Researcher: The target is an XRE-family transcriptional regulator from Alicyclobacillus: MSGVRTKLVEARGDKPRSLVARELGITPQALGMIERGQRTPRFSLMQKIADYYGKSVDELFREEHSTCP

The starting nanobody, numbered sequentially, is: DVQLVESGGGLVQPGGSLRLSCAASGRTSDDNPMGWFRQAPGKEREFVVAIRRGVTFNDAVSLEGRFTISRDNAKNTVYLQINSLRPEDTAVYYCASAGPGTYGLYSSGQKYDYWGQGTLVTVSS

Folding the sequences together gives this model.
Amino acid sequence: MSGVRTKLVEARGDKPRSLVARELGITPQALGMIERGQRTPRFSLMQKIADYYGKSVDELFREEHSTCP
Amino acid sequence: DVQLVESGGGLVQPGGSLRLSCAASGRTSDDNPMGWFRQAPGKEREFVVAIRRGVTFNDAVSLEGRFTISRDNAKNTVYLQINSLRPEDTAVYYCASAGPGTYGLYSSGQKYDYWGQGTLVTVSS
């Protein structure tokens, strides 16, 4: 399994990662790591990302692995 | 329709602080993104900071730490606290509002439907 958070990548879409990261107050590298599943943000940042995209934390960060071994 | 009126601008010395107010008329709530922009003479209008549901969105590279946005829903008013003022902060500051279905890219002025007429901040050189 790749660990990529597909819903986060889809929510950003064609928006530049650097611009989105700047508005969220994090580095583009940190946003990339979060999107690739290499970093799990604290809940406050999860909530900020959810608010930014107009989605729920559950929708954006839910682990697909709960239905896969 | 929403009408926005900024106030609180004026002449200040470098290193000082200033609080701008943006009073909204009409229907707004926490779900309406509110943003501050500024335009210095001869320059393009630039994004400063935005707020939605108590969450701040900013330009992390240039303005983080000196500009703080807050909202008083009871007064239907948004504030911009500007600390450690510098001559390059001299500009007309604009308040803007968008509908509740607006998400992301808050630095894009095209996202905002309503604009105030601005308040001038002058920082002496």

All structures and binding outcomes here are computed predictions, not assay results.

Does the binder mutant Asn58Phe, Tyr106Ile, Ser107Asp improve binding? All three original residues hydrogen-bond to target Glu23, and Tyr106 also rests against target Tyr52.

Modeller: No, a large regression is predicted, with no reliable pose. Asp107 may repel the acidic Glu23, though the replacements' effects cannot be separated.

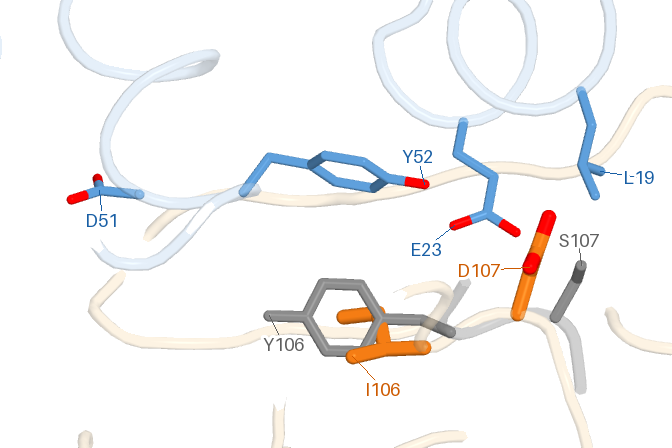
Tyr106Ile and Ser107Asp overlaid on the baseline pose near target Glu23 and Tyr52, with old side chains gray, new ones orange and target residues blue. Only one of the repeated predictions is pictured each time, with dashes for its possible hydrogen bonds; the text goes by what most predictions agree on, which may be fewer bonds.

Researcher: True or false: Asn58Phe, Tyr103Met and Leu105Glu would cost binding. Asn58 bonds to target Glu23, and Tyr103 touches target Tyr53 and Gly54. Leu105 packs against target Lys15 and Leu19, its backbone bonding to Glu23 and Tyr52.

Modeller: True, much predicted binding is lost, and the placement is uncertain. Glu105 plausibly puts a charge where Leu19 favors a nonpolar neighbor.

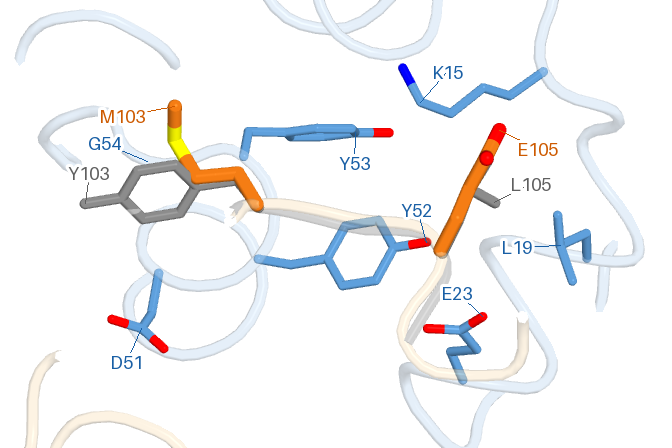
Leu105Glu and Tyr103Met with target Lys15, Leu19, Tyr53 and Gly54.

Researcher: Would Thr56Glu, Leu105Asp and Ser107Glu lose grip? Thr56's backbone bonds to target Lys48, while the other two bond to target Glu23.

Modeller: Yes, the modelled grip loosens sharply, leaving no dependable pose. Two new carboxylates around Glu23 would probably repel it.

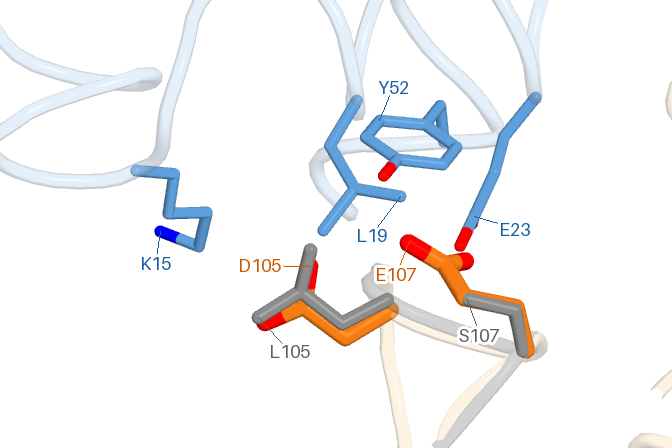
Leu105Asp and Ser107Glu overlaid on the baseline pose near target Leu19 and Glu23.

Researcher: How do Thr56Glu, Asn58Tyr and Leu105Ser change affinity? The originals contact target Lys48, Glu23 and Leu19, respectively.

Modeller: They are predicted to lower it greatly, with no convincing pose. Serine may offer Leu19 too little nonpolar surface, and tyrosine may crowd the backbone pairing with Glu23.

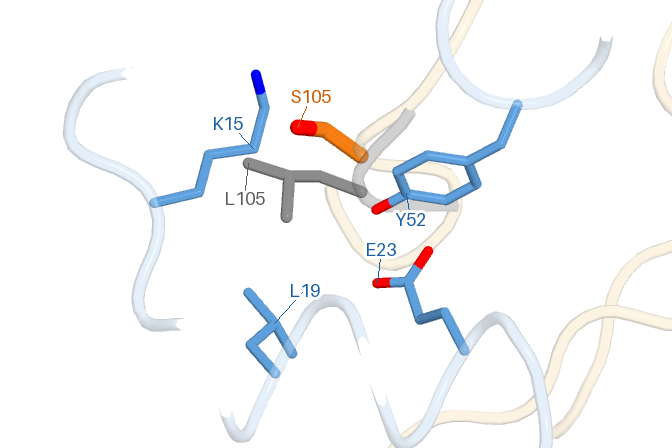
Leu105Ser with target Lys15, Leu19, Glu23 and Tyr52.

Researcher: How do Asn58Arg, Tyr106His and Ser107Ile look? Each alters a partner of target Glu23.

Modeller: Poor; predicted binding deteriorates badly, and the pose is unresolved. Isoleucine lacks the hydroxyl that serine offers Glu23, which may contribute.

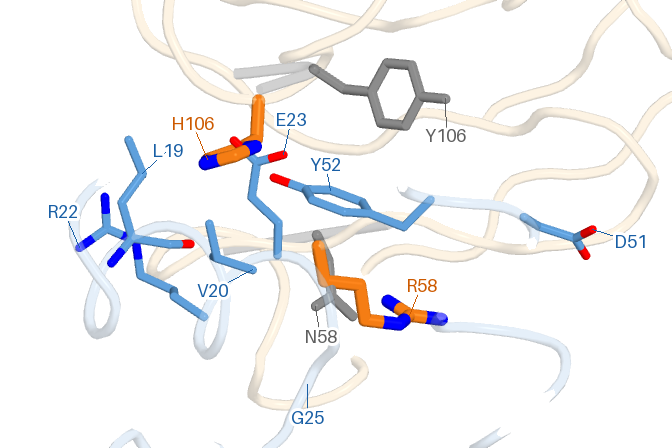
Tyr106His and Asn58Arg overlaid on the baseline pose near target Arg22, Glu23 and Tyr52.

Researcher: Are Asn58Tyr, Gly104Ala and Leu105Ile an improvement? Asn58 and Gly104 pair backbone to backbone with target Glu23 and Tyr52, respectively, and Leu105 touches target Lys15 and Leu19.

Modeller: No, a steep predicted regression without a trustworthy pose. Isoleucine preserves nonpolar character, but added bulk at 58 or 104 could obstruct the close backbone approach.

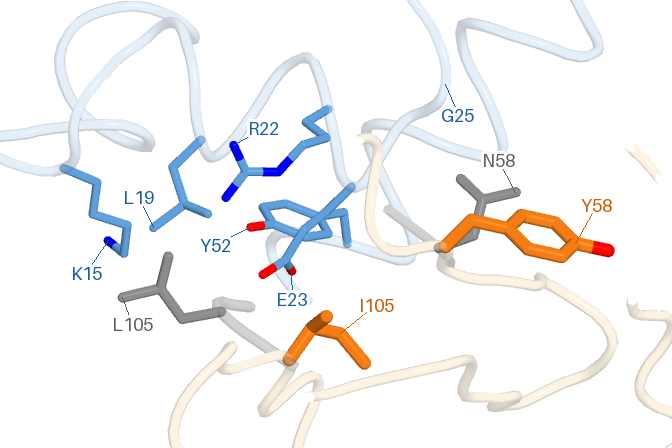
Leu105Ile and Asn58Tyr overlaid on the baseline pose near target Lys15, Leu19 and Glu23.

Researcher: True or false: Val55Ile, Asn58Gly and Leu105Pro would cost binding. Val55 touches target Lys48, Asn58 pairs with target Glu23, and Leu105 provides both packing and backbone bonds.

Modeller: False; the mutant gains predicted binding and becomes the baseline. Ile55 reaches target Asp51 as well as Lys48, and Gly58 keeps the Glu23 bond. Pro105 still packs against target Lys15 and Leu19 but loses the bonds to Glu23 and Tyr52. Its ring may compensate by stiffening CDR3, though no replacement can be credited alone.

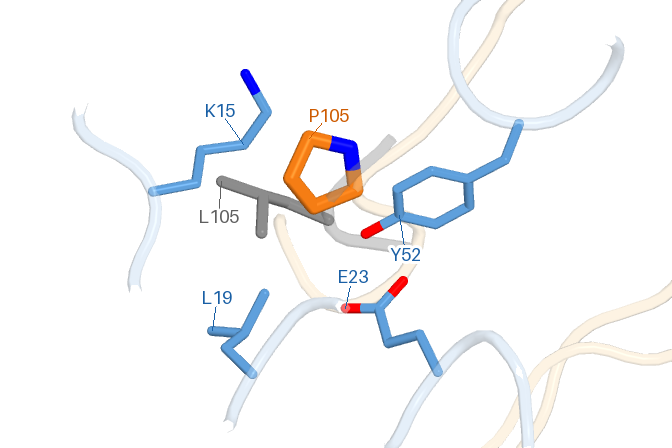
Leu105Pro with target Lys15, Leu19, Glu23 and Tyr52.

Researcher: Would Arg53His, Thr56Lys and Phe57Val lose grip? Binder Arg53 grazes target Asp51, Thr56 bonds to target Lys48, and Phe57 lies against Lys48 and target Tyr52.

Modeller: Yes, the predicted grip is far looser, with no settled pose. Valine probably cannot fill the ring's space, and Lys56 may repel Lys48.

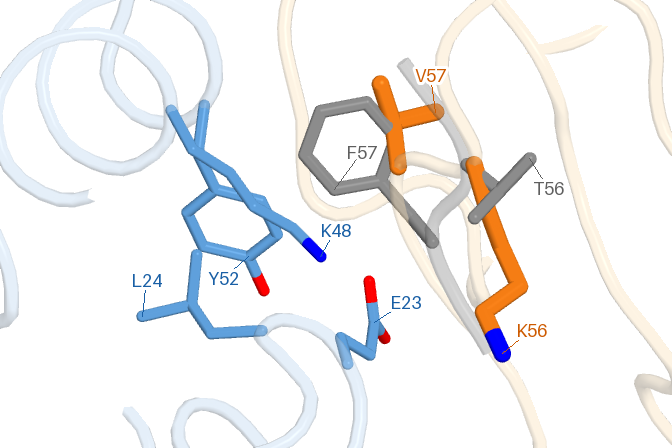
Phe57Val and Thr56Lys overlaid on the baseline pose near target Lys48 and Tyr52.

Researcher: How do Ile55Lys, Gly58Ser and Tyr106Arg change affinity? Ile55 touches target Lys48 and Asp51, the other two bond to target Glu23, and Tyr106 packs against target Tyr52.

Modeller: Computed affinity falls steeply, and no clear pose emerges. Despite the acidic residues nearby, these positive charges may be poor substitutes for nonpolar packing.

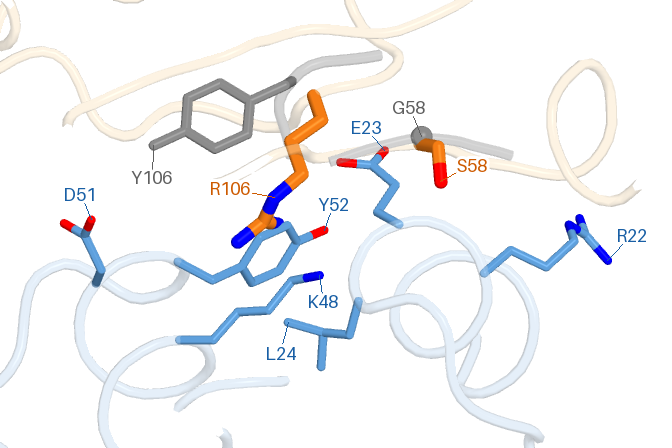
Tyr106Arg and Gly58Ser overlaid on the baseline pose near target Glu23 and Tyr52.

Researcher: How do Thr56Arg, Tyr103Arg and Tyr106Met look? Thr56 bonds to target Lys48, while the tyrosines cover target Tyr52, Tyr53 and Gly54.

Modeller: Poor; modelled binding is much worse and the placement unreliable. Trading two flat rings for flexible chains probably weakens the packing.

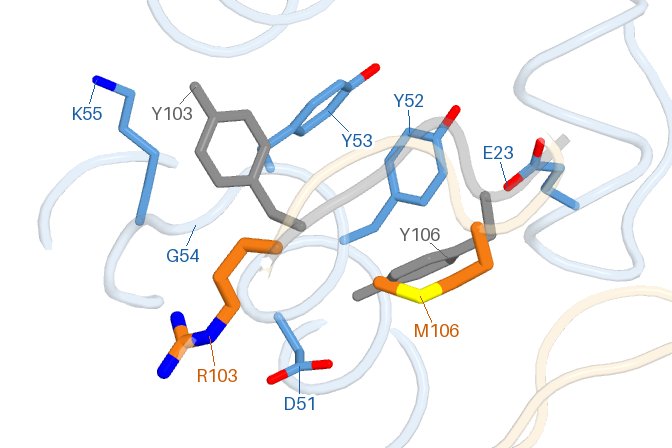
Tyr103Arg and Tyr106Met with target Tyr52, Tyr53 and Gly54.

Researcher: Are Asp31Ser, Tyr106Phe and Ser108Leu an improvement? Asp31, in CDR1, and Ser108 have no lasting target contact, while Tyr106 engages target Glu23 and Tyr52.

Modeller: Yes, a predicted improvement, and this mutant becomes the baseline. Phe106 keeps the backbone bond to Glu23 and the packing against Tyr52, so the hydroxyl seems dispensable. Ser31 and Leu108 make no persistent contact either, so the contacts do not explain the gain.

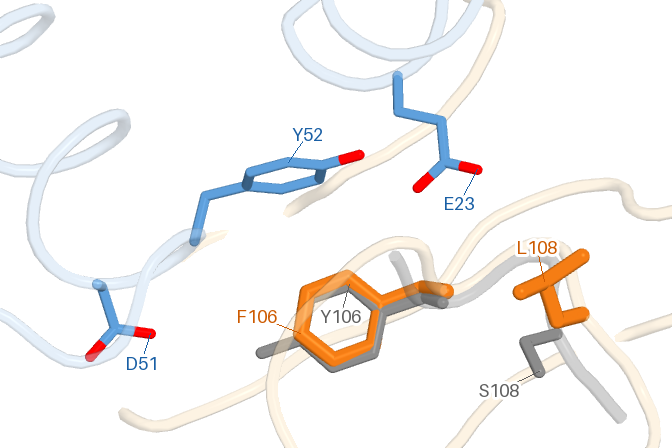
Tyr106Phe and Ser108Leu with target Glu23, Asp51 and Tyr52.

Researcher: True or false: Ile55Asn, Phe57Arg and Gly58His would cost binding. Ile55 touches target Lys48 and Asp51, Phe57 now meets target Leu24, Lys48 and Tyr52, and Gly58 pairs with target Glu23.

Modeller: True, the predicted loss is large, with no credible pose. Polar replacements likely undo CDR2's hydrophobic packing, and Arg57 would bring a like charge toward Lys48.

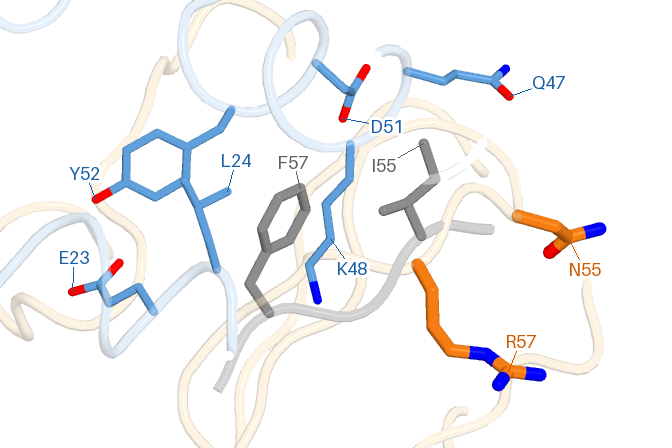
Phe57Arg and Ile55Asn overlaid on the baseline pose near target Leu24, Lys48, Asp51 and Tyr52.

Researcher: Would Ile55Val, Gly104Ala and Ser107Pro lose grip? The originals contact target Lys48 and Asp51, Tyr52, and Glu23, respectively.

Modeller: Yes, the computed grip weakens greatly and the pose is doubtful. The starting design accommodates valine, so suspicion falls more on crowding by Ala104 or on Pro107, which has neither a hydroxyl nor a backbone NH for Glu23.

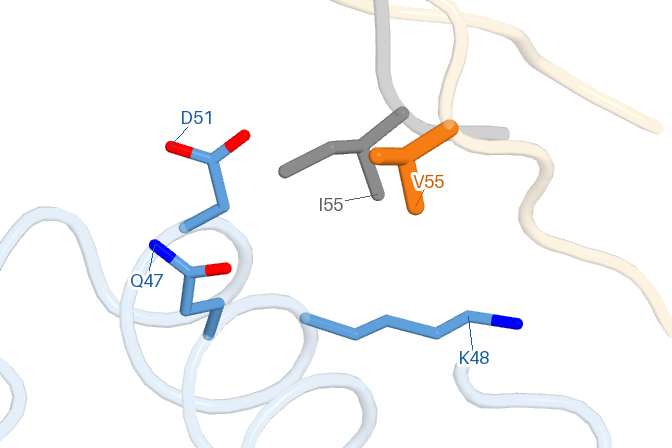
Ile55Val with target Gln47, Lys48 and Asp51.

Researcher: How do Ile55Arg, Phe57Ser and Gly58Ala change affinity? The first two originals pack around target Lys48, and Gly58 bonds to target Glu23.

Modeller: They lower predicted affinity considerably, without a well-defined pose. Ser57 would probably leave a gap beside target Leu24 and Tyr52.

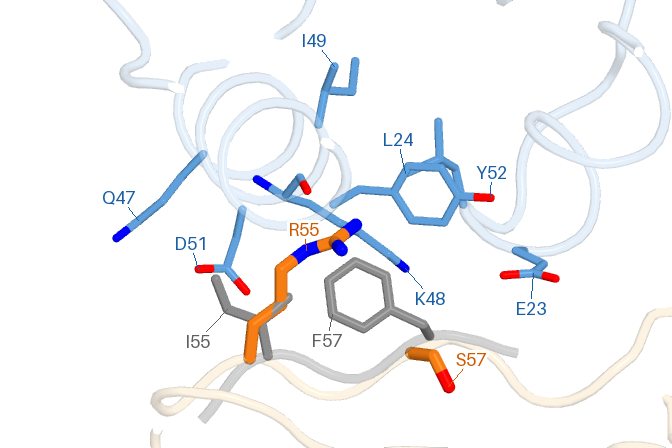
Ile55Arg and Phe57Ser overlaid on the baseline pose near target Leu24, Lys48 and Tyr52.

Researcher: How do Tyr103Leu, Phe106Asn and Ser107Tyr look? Tyr103 covers target Tyr53 and Gly54, Phe106 meets target Tyr52 and Glu23, and Ser107 bonds to Glu23 through backbone and side chain.

Modeller: Poor; predicted binding deteriorates severely. Leu103 touches only Gly54, Asn106 trades its contacts for a hydrogen bond to target Lys15, and Tyr107 keeps only the backbone bond. Binder Val61 and Leu108 newly touch target Ile26 and Glu23, respectively, apparently without making up for the lost ring packing and hydrogen bonds.

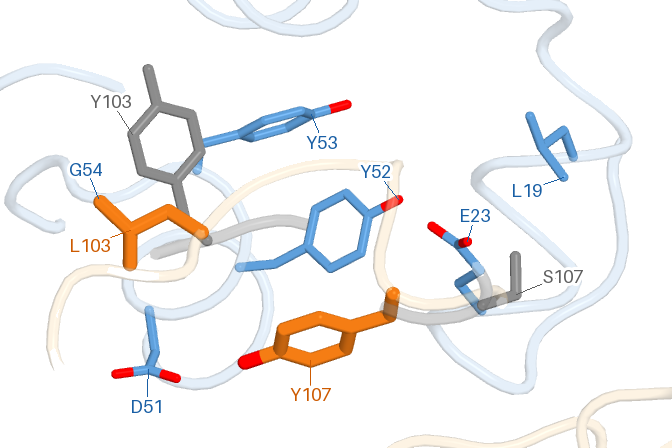
Tyr103Leu and Ser107Tyr with target Glu23, Tyr53 and Gly54.

Researcher: Are Phe57Ala, Asp59Leu and Phe106Met an improvement? Both phenylalanines pack against target Tyr52, and Asp59 lies against target Arg22.

Modeller: No, a large predicted regression with no secure pose. Tyr52 would lose both aromatic partners and Arg22 a complementary charge, either of which could matter.

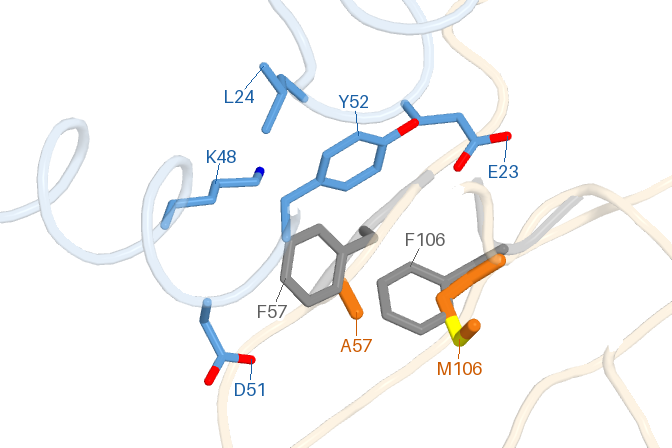
Phe57Ala and Phe106Met overlaid on the baseline pose near target Leu24, Lys48 and Tyr52.

Researcher: Which design is best overall?

Modeller: The one carrying Asp31Ser, Val55Ile, Asn58Gly, Leu105Pro, Tyr106Phe and Ser108Leu. Its predicted binding is far better than the start's, with moderate confidence in the interface.

Its sequence is: DVQLVESGGGLVQPGGSLRLSCAASGRTSDSNPMGWFRQAPGKEREFVVAIRRGITFGDAVSLEGRFTISRDNAKNTVYLQINSLRPEDTAVYYCASAGPGTYGPFSLGQKYDYWGQGTLVTVSS

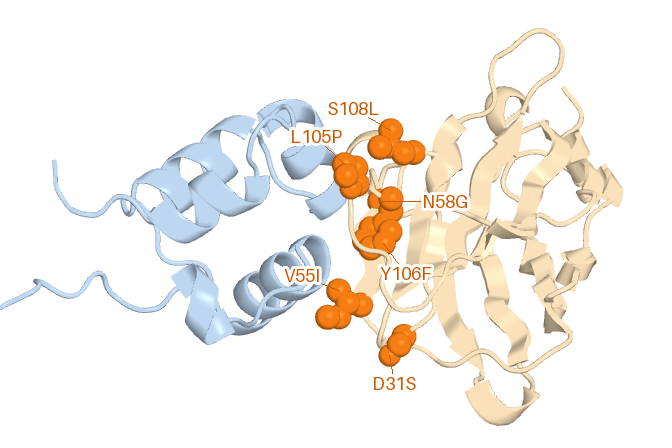
The whole final complex, with the target pale blue, the binder pale orange and side chains that differ from the start as orange spheres.

Researcher: What does this target want from a binder?

Modeller: The predictions favor aromatic rings at binder positions 57 and 106 against target Tyr52, and at 103 over target Tyr53 and Gly54. They favor nonpolar packing from Ile55 against target Lys48 and Asp51, and from Pro105 against target Lys15 and Leu19. Glycines at 58 and 104 suit backbone pairing with target Glu23 and Tyr52, while Ser107's small hydroxyl-bearing side chain suits Glu23.

Around that core, binder Thr56 bonds to target Lys48, Asp59 meets target Arg22, and binder Arg52 and Arg53 form salt bridges with target Asp51.

Because replacements always come in threes, individual preferences remain inferences. The predictions disfavor removing the rings, adding bulk at 58 or 104, placing charges at 55 or 56, and putting acidic side chains at 105 or 107, beside target Glu23.